Scientist: The target is tetratricopeptide repeat protein 39A from Autobranchia, possibly just one domain: MKKKPPTQEYCRLLTLELIFLWHAFPTCTLEELRPYLDVCDMQTDPKVFHLKCLLEGSIFKELGETQMAIQCLDESIARHHGLKEDYHVPAFAQFELASVYMRDPQME

The starting minibinder is: MEEFSIDDYFDLLIEYLEKKLGGSDDSSDVINELKDSLKDIADKHSEKAPPYLDYFAAYLIAGRKEEEEEE

A model of the two together, with the target as the first chain:
Amino acid sequence: MKKKPPTQEYCRLLTLELIFLWHAFPTCTLEELRPYLDVCDMQTDPKVFHLKCLLEGSIFKELGETQMAIQCLDESIARHHGLKEDYHVPAFAQFELASVYMRDPQME
Amino acid sequence: MEEFSIDDYFDLLIEYLEKKLGGSDDSSDVINELKDSLKDIADKHSEKAPPYLDYFAAYLIAGRKEEEEEE
């Protein structure tokens, strides 16, 4: 099957990945972060769910939505299971989970 | 391990994006838009590379080695 041209939504997701790699989400305002969640929610291709869940989890972490952050980060790790690419994704999800726990020590 | 310049990180990130996007003529315009986004991000947030970017660069270099195993 021939590979499709990239969708606008996928290109926006890759832009968020660049922002994340630059560790820029902590410096964003809440008004900047909320539209980023919409970009992640627009993704419908299961092949990118490991990435979108990483980004959602990191954004929820910065928004103070601790339970949603943990849920998304765990989902990112689970969705990567069996993939032979993007191994940075579960590694970063573990780094983000550690950061969540350091911010709120009452979490398990 | 060598210290990477900001340009070295850009080169690695562009290579990554080209692999993700498949290299069609349409992807060239998307790559240029993403290059502009990279420049804006770097200008806004810091001249020095953050630790996440260092890890990602190492990951990309390791991926090059895995491609060589096909010999």
């Amino acid at each position: 099957m021939k590979k499709k041209p990239p969708t606008q939504e996928y290109c926006r997701l890759l832009t968020l990945e660049l922002i994340f790699l630059w560790h820029a989400f902590p410096t964003c305002t809440l008004e900047e972060l909320r539209p980023y969640l919409d970009v992640c929610d627009m993704q419908t291709d299961p092949k990118v769910f490991h990435l979108k869940c990483l980004l959602e989890g990191s954004i929820f972490k910065e928004l103070g939505e601790t339970q949603m952050a943990i849920q998304c980060l765990d989902e990112s790790i689970a969705r990567h299971h069996g993939l032979k690419e993007d191994y940075h994704v579960p590694a970063f999800a573990q780094f983000e989970l550690a950061s969540v726990y350091m911010r709120d020590p009452q979490m398990e | 391990m060598e210290e990477f310049s900001i340009d070295d990180y850009f080169d690695l990130l562009i290579e990554y994006l080209e692999k993700k996007l498949g290299g069609s003529d349409d992807s060239s315009d998307v790559i240029n838009e993403l290059k502009d986004s990279l420049k804006d991000i770097a200008d806004k947030h810091s001249e020095k590379a953050p630790p996440y970017l260092d890890y990602f660069a190492a990951y990309l270099i390791a991926g090059r080695k895995e491609e060589e195993e096909e010999e």

Colleague: Every structure and outcome here is a computed prediction, not a laboratory measurement.

Scientist: Step one is Leu13Tyr + Ser46Leu in the binder. Leu13 rests on target Leu18, and Ser46 grazes target Trp22. What happens?

Colleague: The pair is predicted to be harmful. No reliable binding pose emerges, so the cause is unclear.

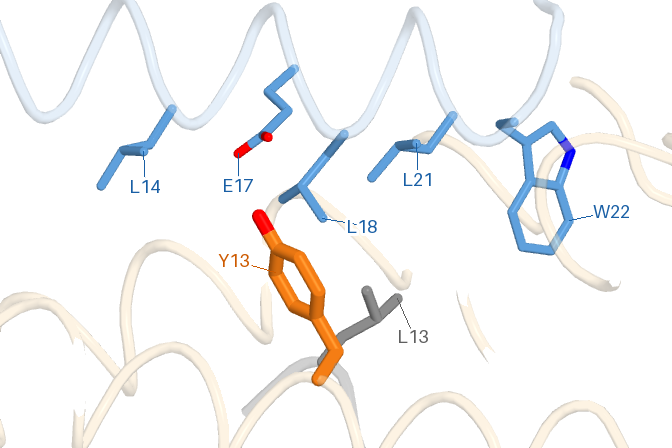
Leu13Tyr near target Leu18 and Trp22, with the old side chain gray, the new one orange and target residues blue. Only one of the repeated predictions is pictured each time, with dashes for its possible hydrogen bonds; the discussion ignores those that don't recur across predictions.

Scientist: What about Phe10Pro + Tyr16Arg? In the binder's first helix, Phe10 touches target Trp22 and Tyr16 hydrogen-bonds to target Glu17.

Colleague: That is predicted to be very harmful, leaving no dependable pose. Two aromatic rings go, and proline may disrupt the helix.

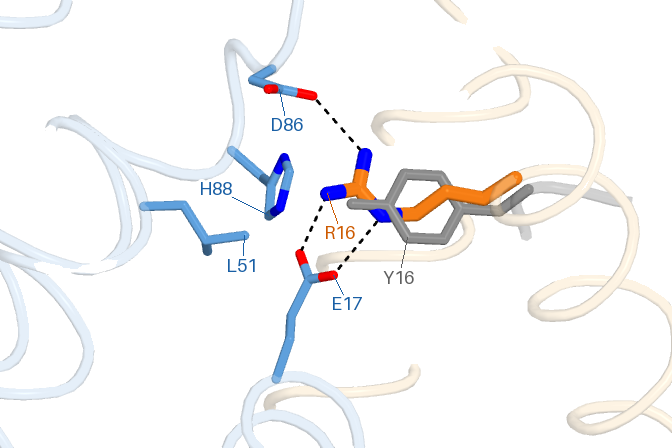
Tyr16Arg near target Glu17, Asp86 and His88.

Scientist: Next comes Leu13Lys + Leu38His + Lys44Asn + Leu53Thr. The leucines collectively cover target Leu18, Leu21 and Trp22; Lys44 has no steady partner.

Colleague: These are predicted to be very harmful. The placement becomes uncertain, plausibly because polar groups suit that hydrophobic patch poorly.

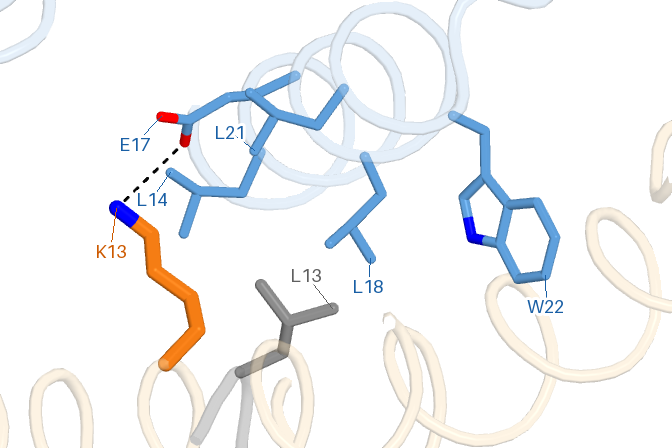
Leu13Lys near target Leu18, Leu21 and Trp22.

Scientist: And Leu13Trp + Leu34Asn + Ile41Gln + Tyr59His? The first three positions touch target Leu18, while Tyr59 hydrogen-bonds to the target backbone at Asp86 and Tyr87.

Colleague: The set is predicted to be harmful, with no trustworthy pose. Amides may be poor replacements for the hydrocarbon around Leu18.

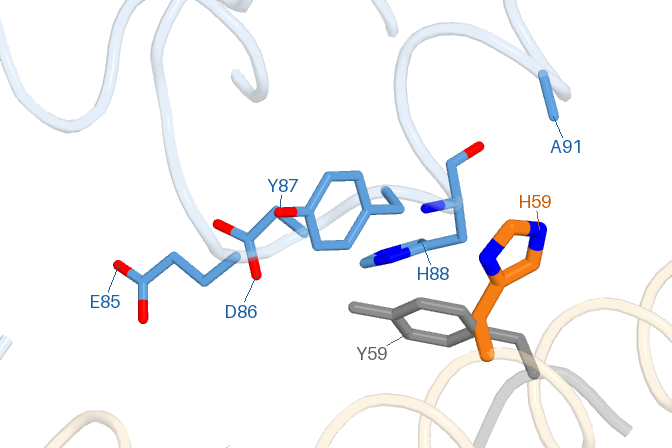
Tyr59His near target Asp86, Tyr87 and His88.

Scientist: Take Tyr16Trp + Val30Ile + Leu38Tyr + Lys44Arg. Tyr16 meets target Glu17, Val30 target Cys11, and Leu38 target Leu18 and Trp22; Lys44 is free.

Colleague: It is predicted to be very harmful. The binder finds no clear position, perhaps because larger side chains crowd the interface.

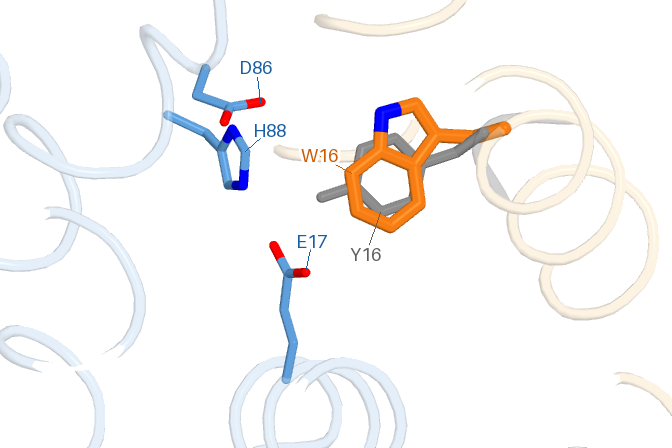
Tyr16Trp near target Glu17, Asp86 and His88.

Scientist: How about Pro50Glu + Tyr55Met? Loop residue Pro50 lies against target Trp22 and His23, and Tyr55 against target His88, Ala91 and Phe92.

Colleague: They are predicted to be harmless, with no real gain, so the starting design remains the parent sequence. Glu50 loses contact, but binder Ala49 reaches Trp22 and Met55 meets target Phe92 and Phe95, which may compensate.

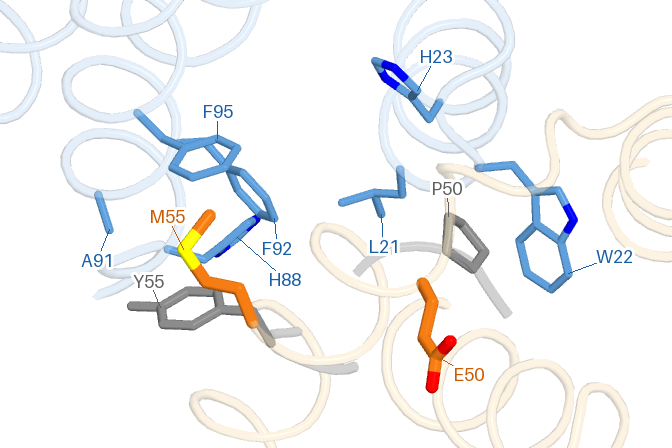
Tyr55Met and Pro50Glu near target Trp22, His23, Phe92 and Phe95.

Scientist: Now Leu53Ile + Glu70Asn, in the third helix. Leu53 touches target Trp22 and shares a backbone hydrogen bond with target Leu21; Glu70 has no regular partner.

Colleague: This is predicted to be helpful and becomes the parent sequence. Ile53 loses those contacts, while Asn70 hydrogen-bonds to target Tyr87. Binder Tyr9 now lies against Leu21 and Trp22 and bonds to Leu21's backbone. The binder apparently resettles, with neither substitution separately creditable.

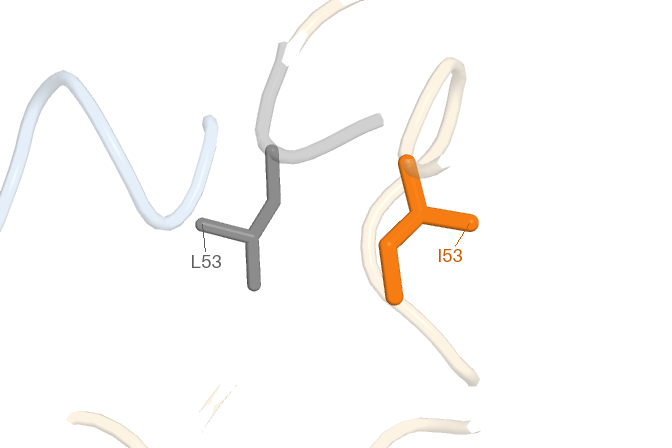
Leu53Ile, with the old binder laid onto the new pose and no target residue close enough to draw.

Scientist: Then Leu12Ile + Tyr52Glu + Tyr59Val + Glu66Arg? Leu12 is free. On the target, Tyr52 touches His23 and Phe95, Tyr59 touches Ala91, Phe92 and Phe95, and Glu66 touches Tyr87.

Colleague: The combination is predicted to be helpful, and all four carry forward. Val59 fits against target His88 and Phe92, Glu52 keeps Phe95, Arg66 keeps Tyr87, and binder Asn70 gains a bond to target Lys84's backbone. Compact valine may let the helix settle better, though its share is unknown.

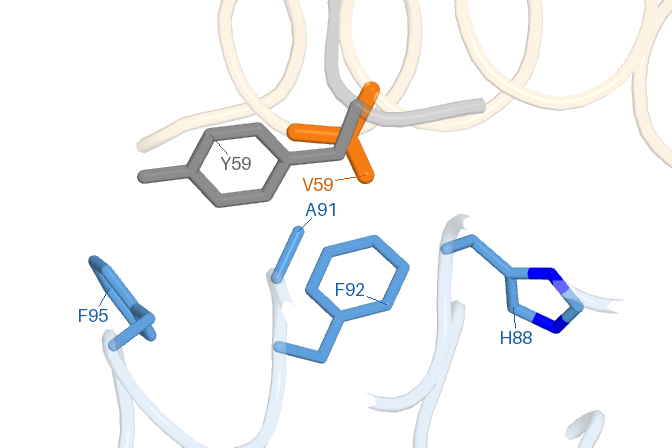
Tyr59Val near target His88, Ala91, Phe92 and Phe95.

Scientist: What of Ala49Gly + Ala58His? Neither alanine consistently touches the target.

Colleague: Both together are predicted to be helpful and join the parent sequence. Gly49 only brushes target Trp22, His58 has no steady contact, and binder Leu34 regains target Leu18. Contacts explain little here; glycine may ease the loop's turn.

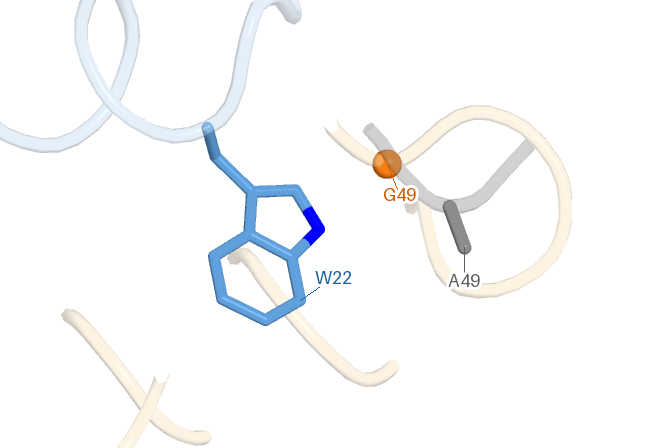
Ala49Gly near target Trp22.

Scientist: Consider Leu17Phe + Pro51Asp + Tyr55Lys + Asn70Asp. The old residues meet target Leu18, His23, Phe95, and Lys84 plus Tyr87, respectively.

Colleague: That is predicted to be very harmful. Phe17 touches more of the target, but Asp51 leaves His23, Asp70 loses Lys84, and binder Leu34 loses Leu18. The larger ring may displace its neighbors, and Asp70 may be repelled by target Glu85 and Asp86.

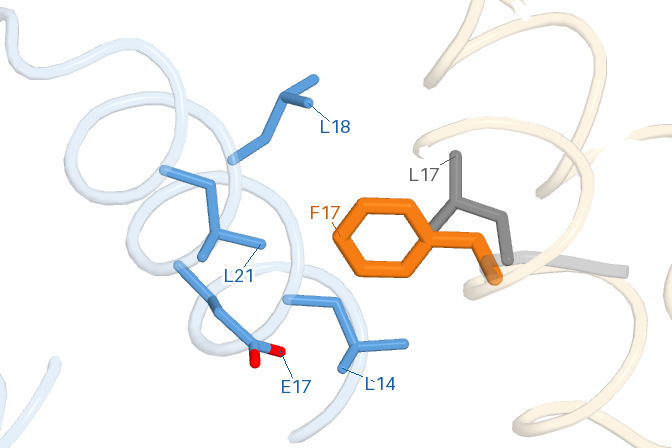
Leu17Phe near target Leu14, Glu17, Leu18 and Leu21.

Scientist: And Leu17Tyr + Ala42Met + Arg66Glu + Glu67Lys? Leu17 touches target Leu18, Ala42 target Trp22, and Arg66 target Tyr87. Glu67 bonds to target Asp86's backbone, despite their like charges.

Colleague: These are predicted to be harmful. Tyr17 trades Leu18 for hydrogen bonds to target Glu17 and the backbone of target Leu14. Lys67 removes the repulsion but loses the backbone bond. Again, a ring at 17 may fit poorly.

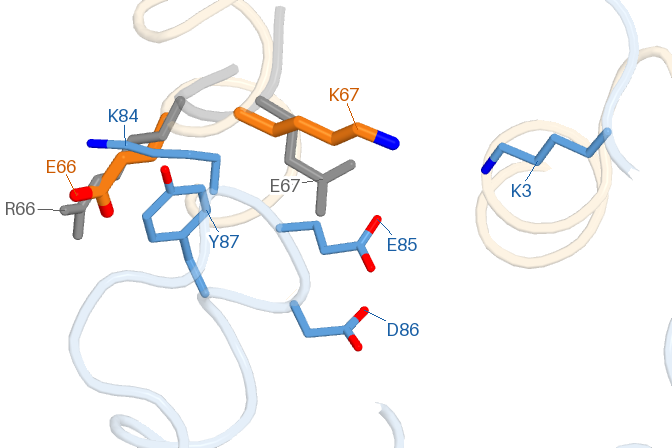
Glu67Lys and Arg66Glu near target Glu85, Asp86 and Tyr87.

Scientist: Next is Ile6Asp + Val59Gly. Ile6 sits on target Trp22, and Val59 on target His88, Ala91 and Phe92.

Colleague: The pair is predicted to be harmful. Asp6 lets go of Trp22, and Gly59 hardly reaches the target. Both positions probably benefit from hydrophobic bulk.

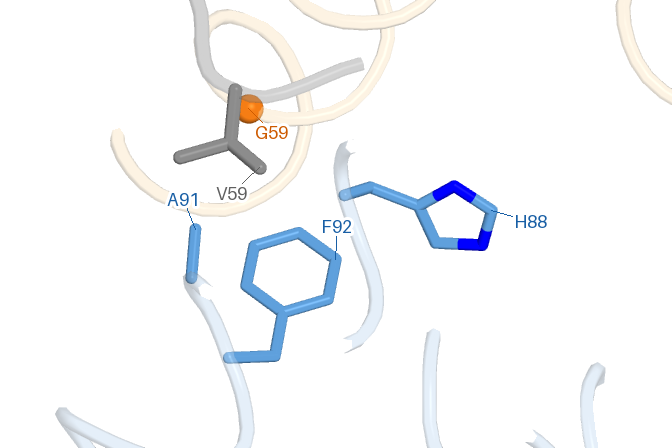
Val59Gly near target His88, Ala91 and Phe92.

Scientist: How do Tyr16Phe + Pro51Leu fare? Tyr16 hydrogen-bonds to target Glu17 and His88 and touches target Leu21; Pro51 touches target His23.

Colleague: They are predicted to be harmless, but are not kept. Phe16 retains the packing without the hydrogen bonds, Leu51 skims His23, and binder Lys20 gains a salt bridge to Glu17. The ring seems to matter more than its hydroxyl.

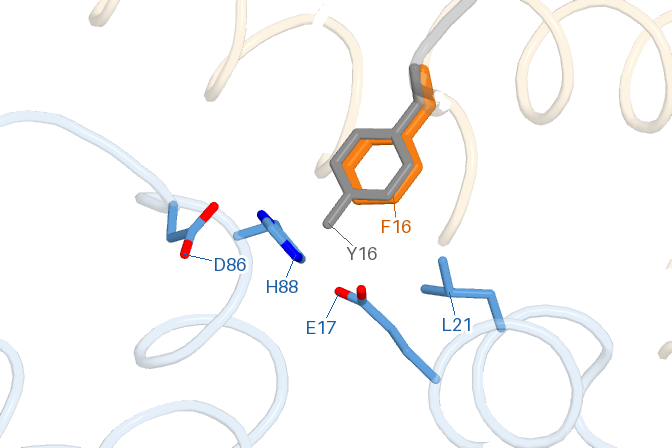
Tyr16Phe near target Glu17, Leu21 and His88.

Scientist: What about Ile41Leu + Gly49Pro? Ile41 nestles against target Leu18, Ile19 and Trp22, which Gly49 just grazes.

Colleague: This is predicted to be very harmful. Leu41 keeps those partners and Pro49 presses on Trp22, but binder Tyr9 and Leu13 lose target Leu21. A stiffer loop or reshaped side chain may shift the first helix.

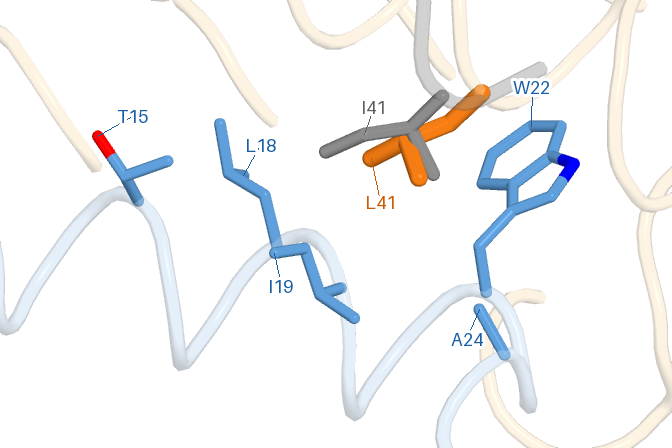
Ile41Leu near target Leu18, Ile19 and Trp22.

Scientist: Then Ser37Asn + Leu38Asp, in the second helix? Ser37 brushes target Thr15, and Leu38 contacts target Leu18.

Colleague: They are predicted to be very harmful. Asn37 rests on Thr15 and Asp38 stays against Leu18, which binder Leu34 loses. Burying a charge beside leucine is probably costly.

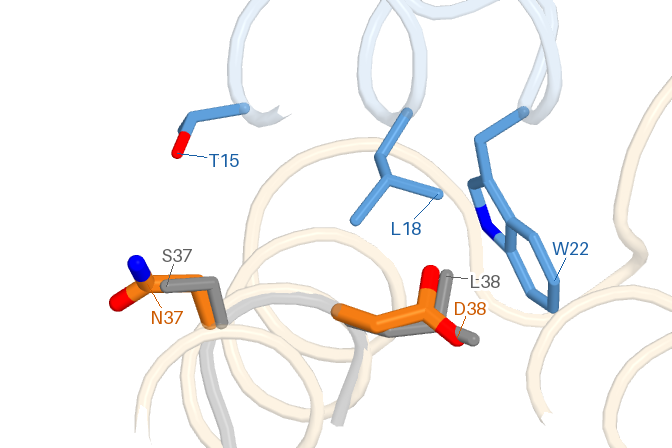
Leu38Asp and Ser37Asn near target Thr15, Leu18 and Trp22.

Scientist: Take Ile6Val + Asp25Phe + Ile41Gly + Gly63Asn. Both isoleucines touch target Trp22, Asp25 is free, and Gly63 skims target Tyr87.

Colleague: The set is predicted to be very harmful, with no convincing pose. Glycine at 41 plausibly leaves a cavity and weakens the helix.

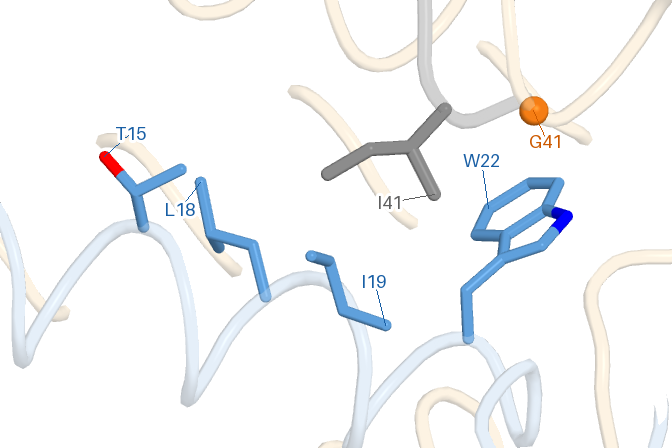
Ile41Gly, with the variant laid onto the earlier pose, near target Leu18, Ile19 and Trp22.

Scientist: And Tyr9Ile + Asp25Trp? Tyr9 lies against target Leu21 and Trp22 and bonds to Leu21's backbone; Asp25 has no steady partner.

Colleague: That is predicted to be very harmful. Ile9 keeps only Trp22, while Trp25 reaches target Lys4, Pro5 and Pro6. Those peripheral contacts apparently cannot replace tyrosine's hold on Leu21.

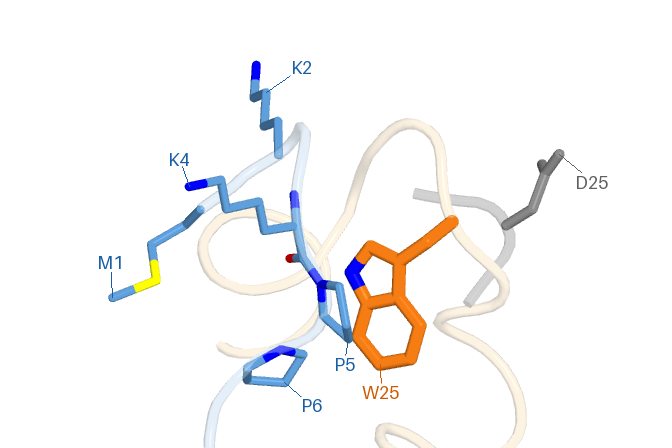
Asp25Trp near target Lys4, Pro5 and Pro6.

Scientist: Which design comes out best?

Colleague: The parent sequence from step nine, predicted to be far better than the start, with a confidently modelled interface: MEEFSIDDYFDILIEYLEKKLGGSDDSSDVINELKDSLKDIADKHSEKGPPEIDYFAHVLIAGRKREEENE

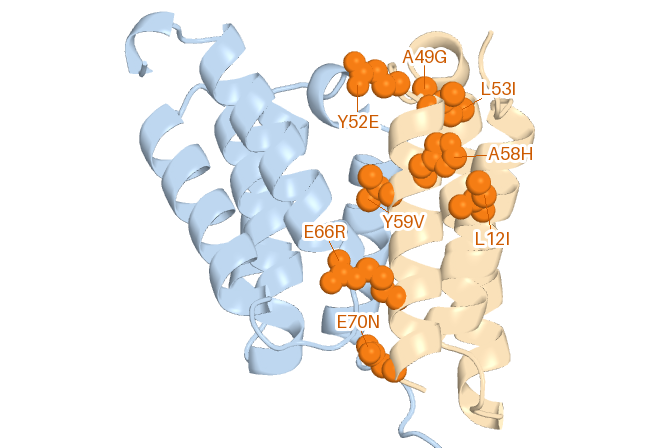
The final complex, with the target pale blue, the binder pale orange and side chains that differ from the start as orange spheres.

Scientist: So what does this target want?

Colleague: The predictions favor hydrophobic cover over target Leu18, Leu21 and Trp22, from binder Ile6, Phe10, Leu13, Leu17, Leu34, Leu38 and Ile41, with Tyr9 adding a backbone hydrogen bond. Around target His88, Phe92 and Phe95, they favor rings at binder positions 16 and 56 and compact Val59. Polar partners suit the rim: binder Lys20, Glu67 and Asn70 meet the target's Lys84 to Tyr87 loop.

They disfavor charges or cavities in the hydrophobic patch, larger rings at binder positions 13, 17 and 38, and proline at 10 or 49. Since the substitutions always come in groups, these single-position preferences remain inferences.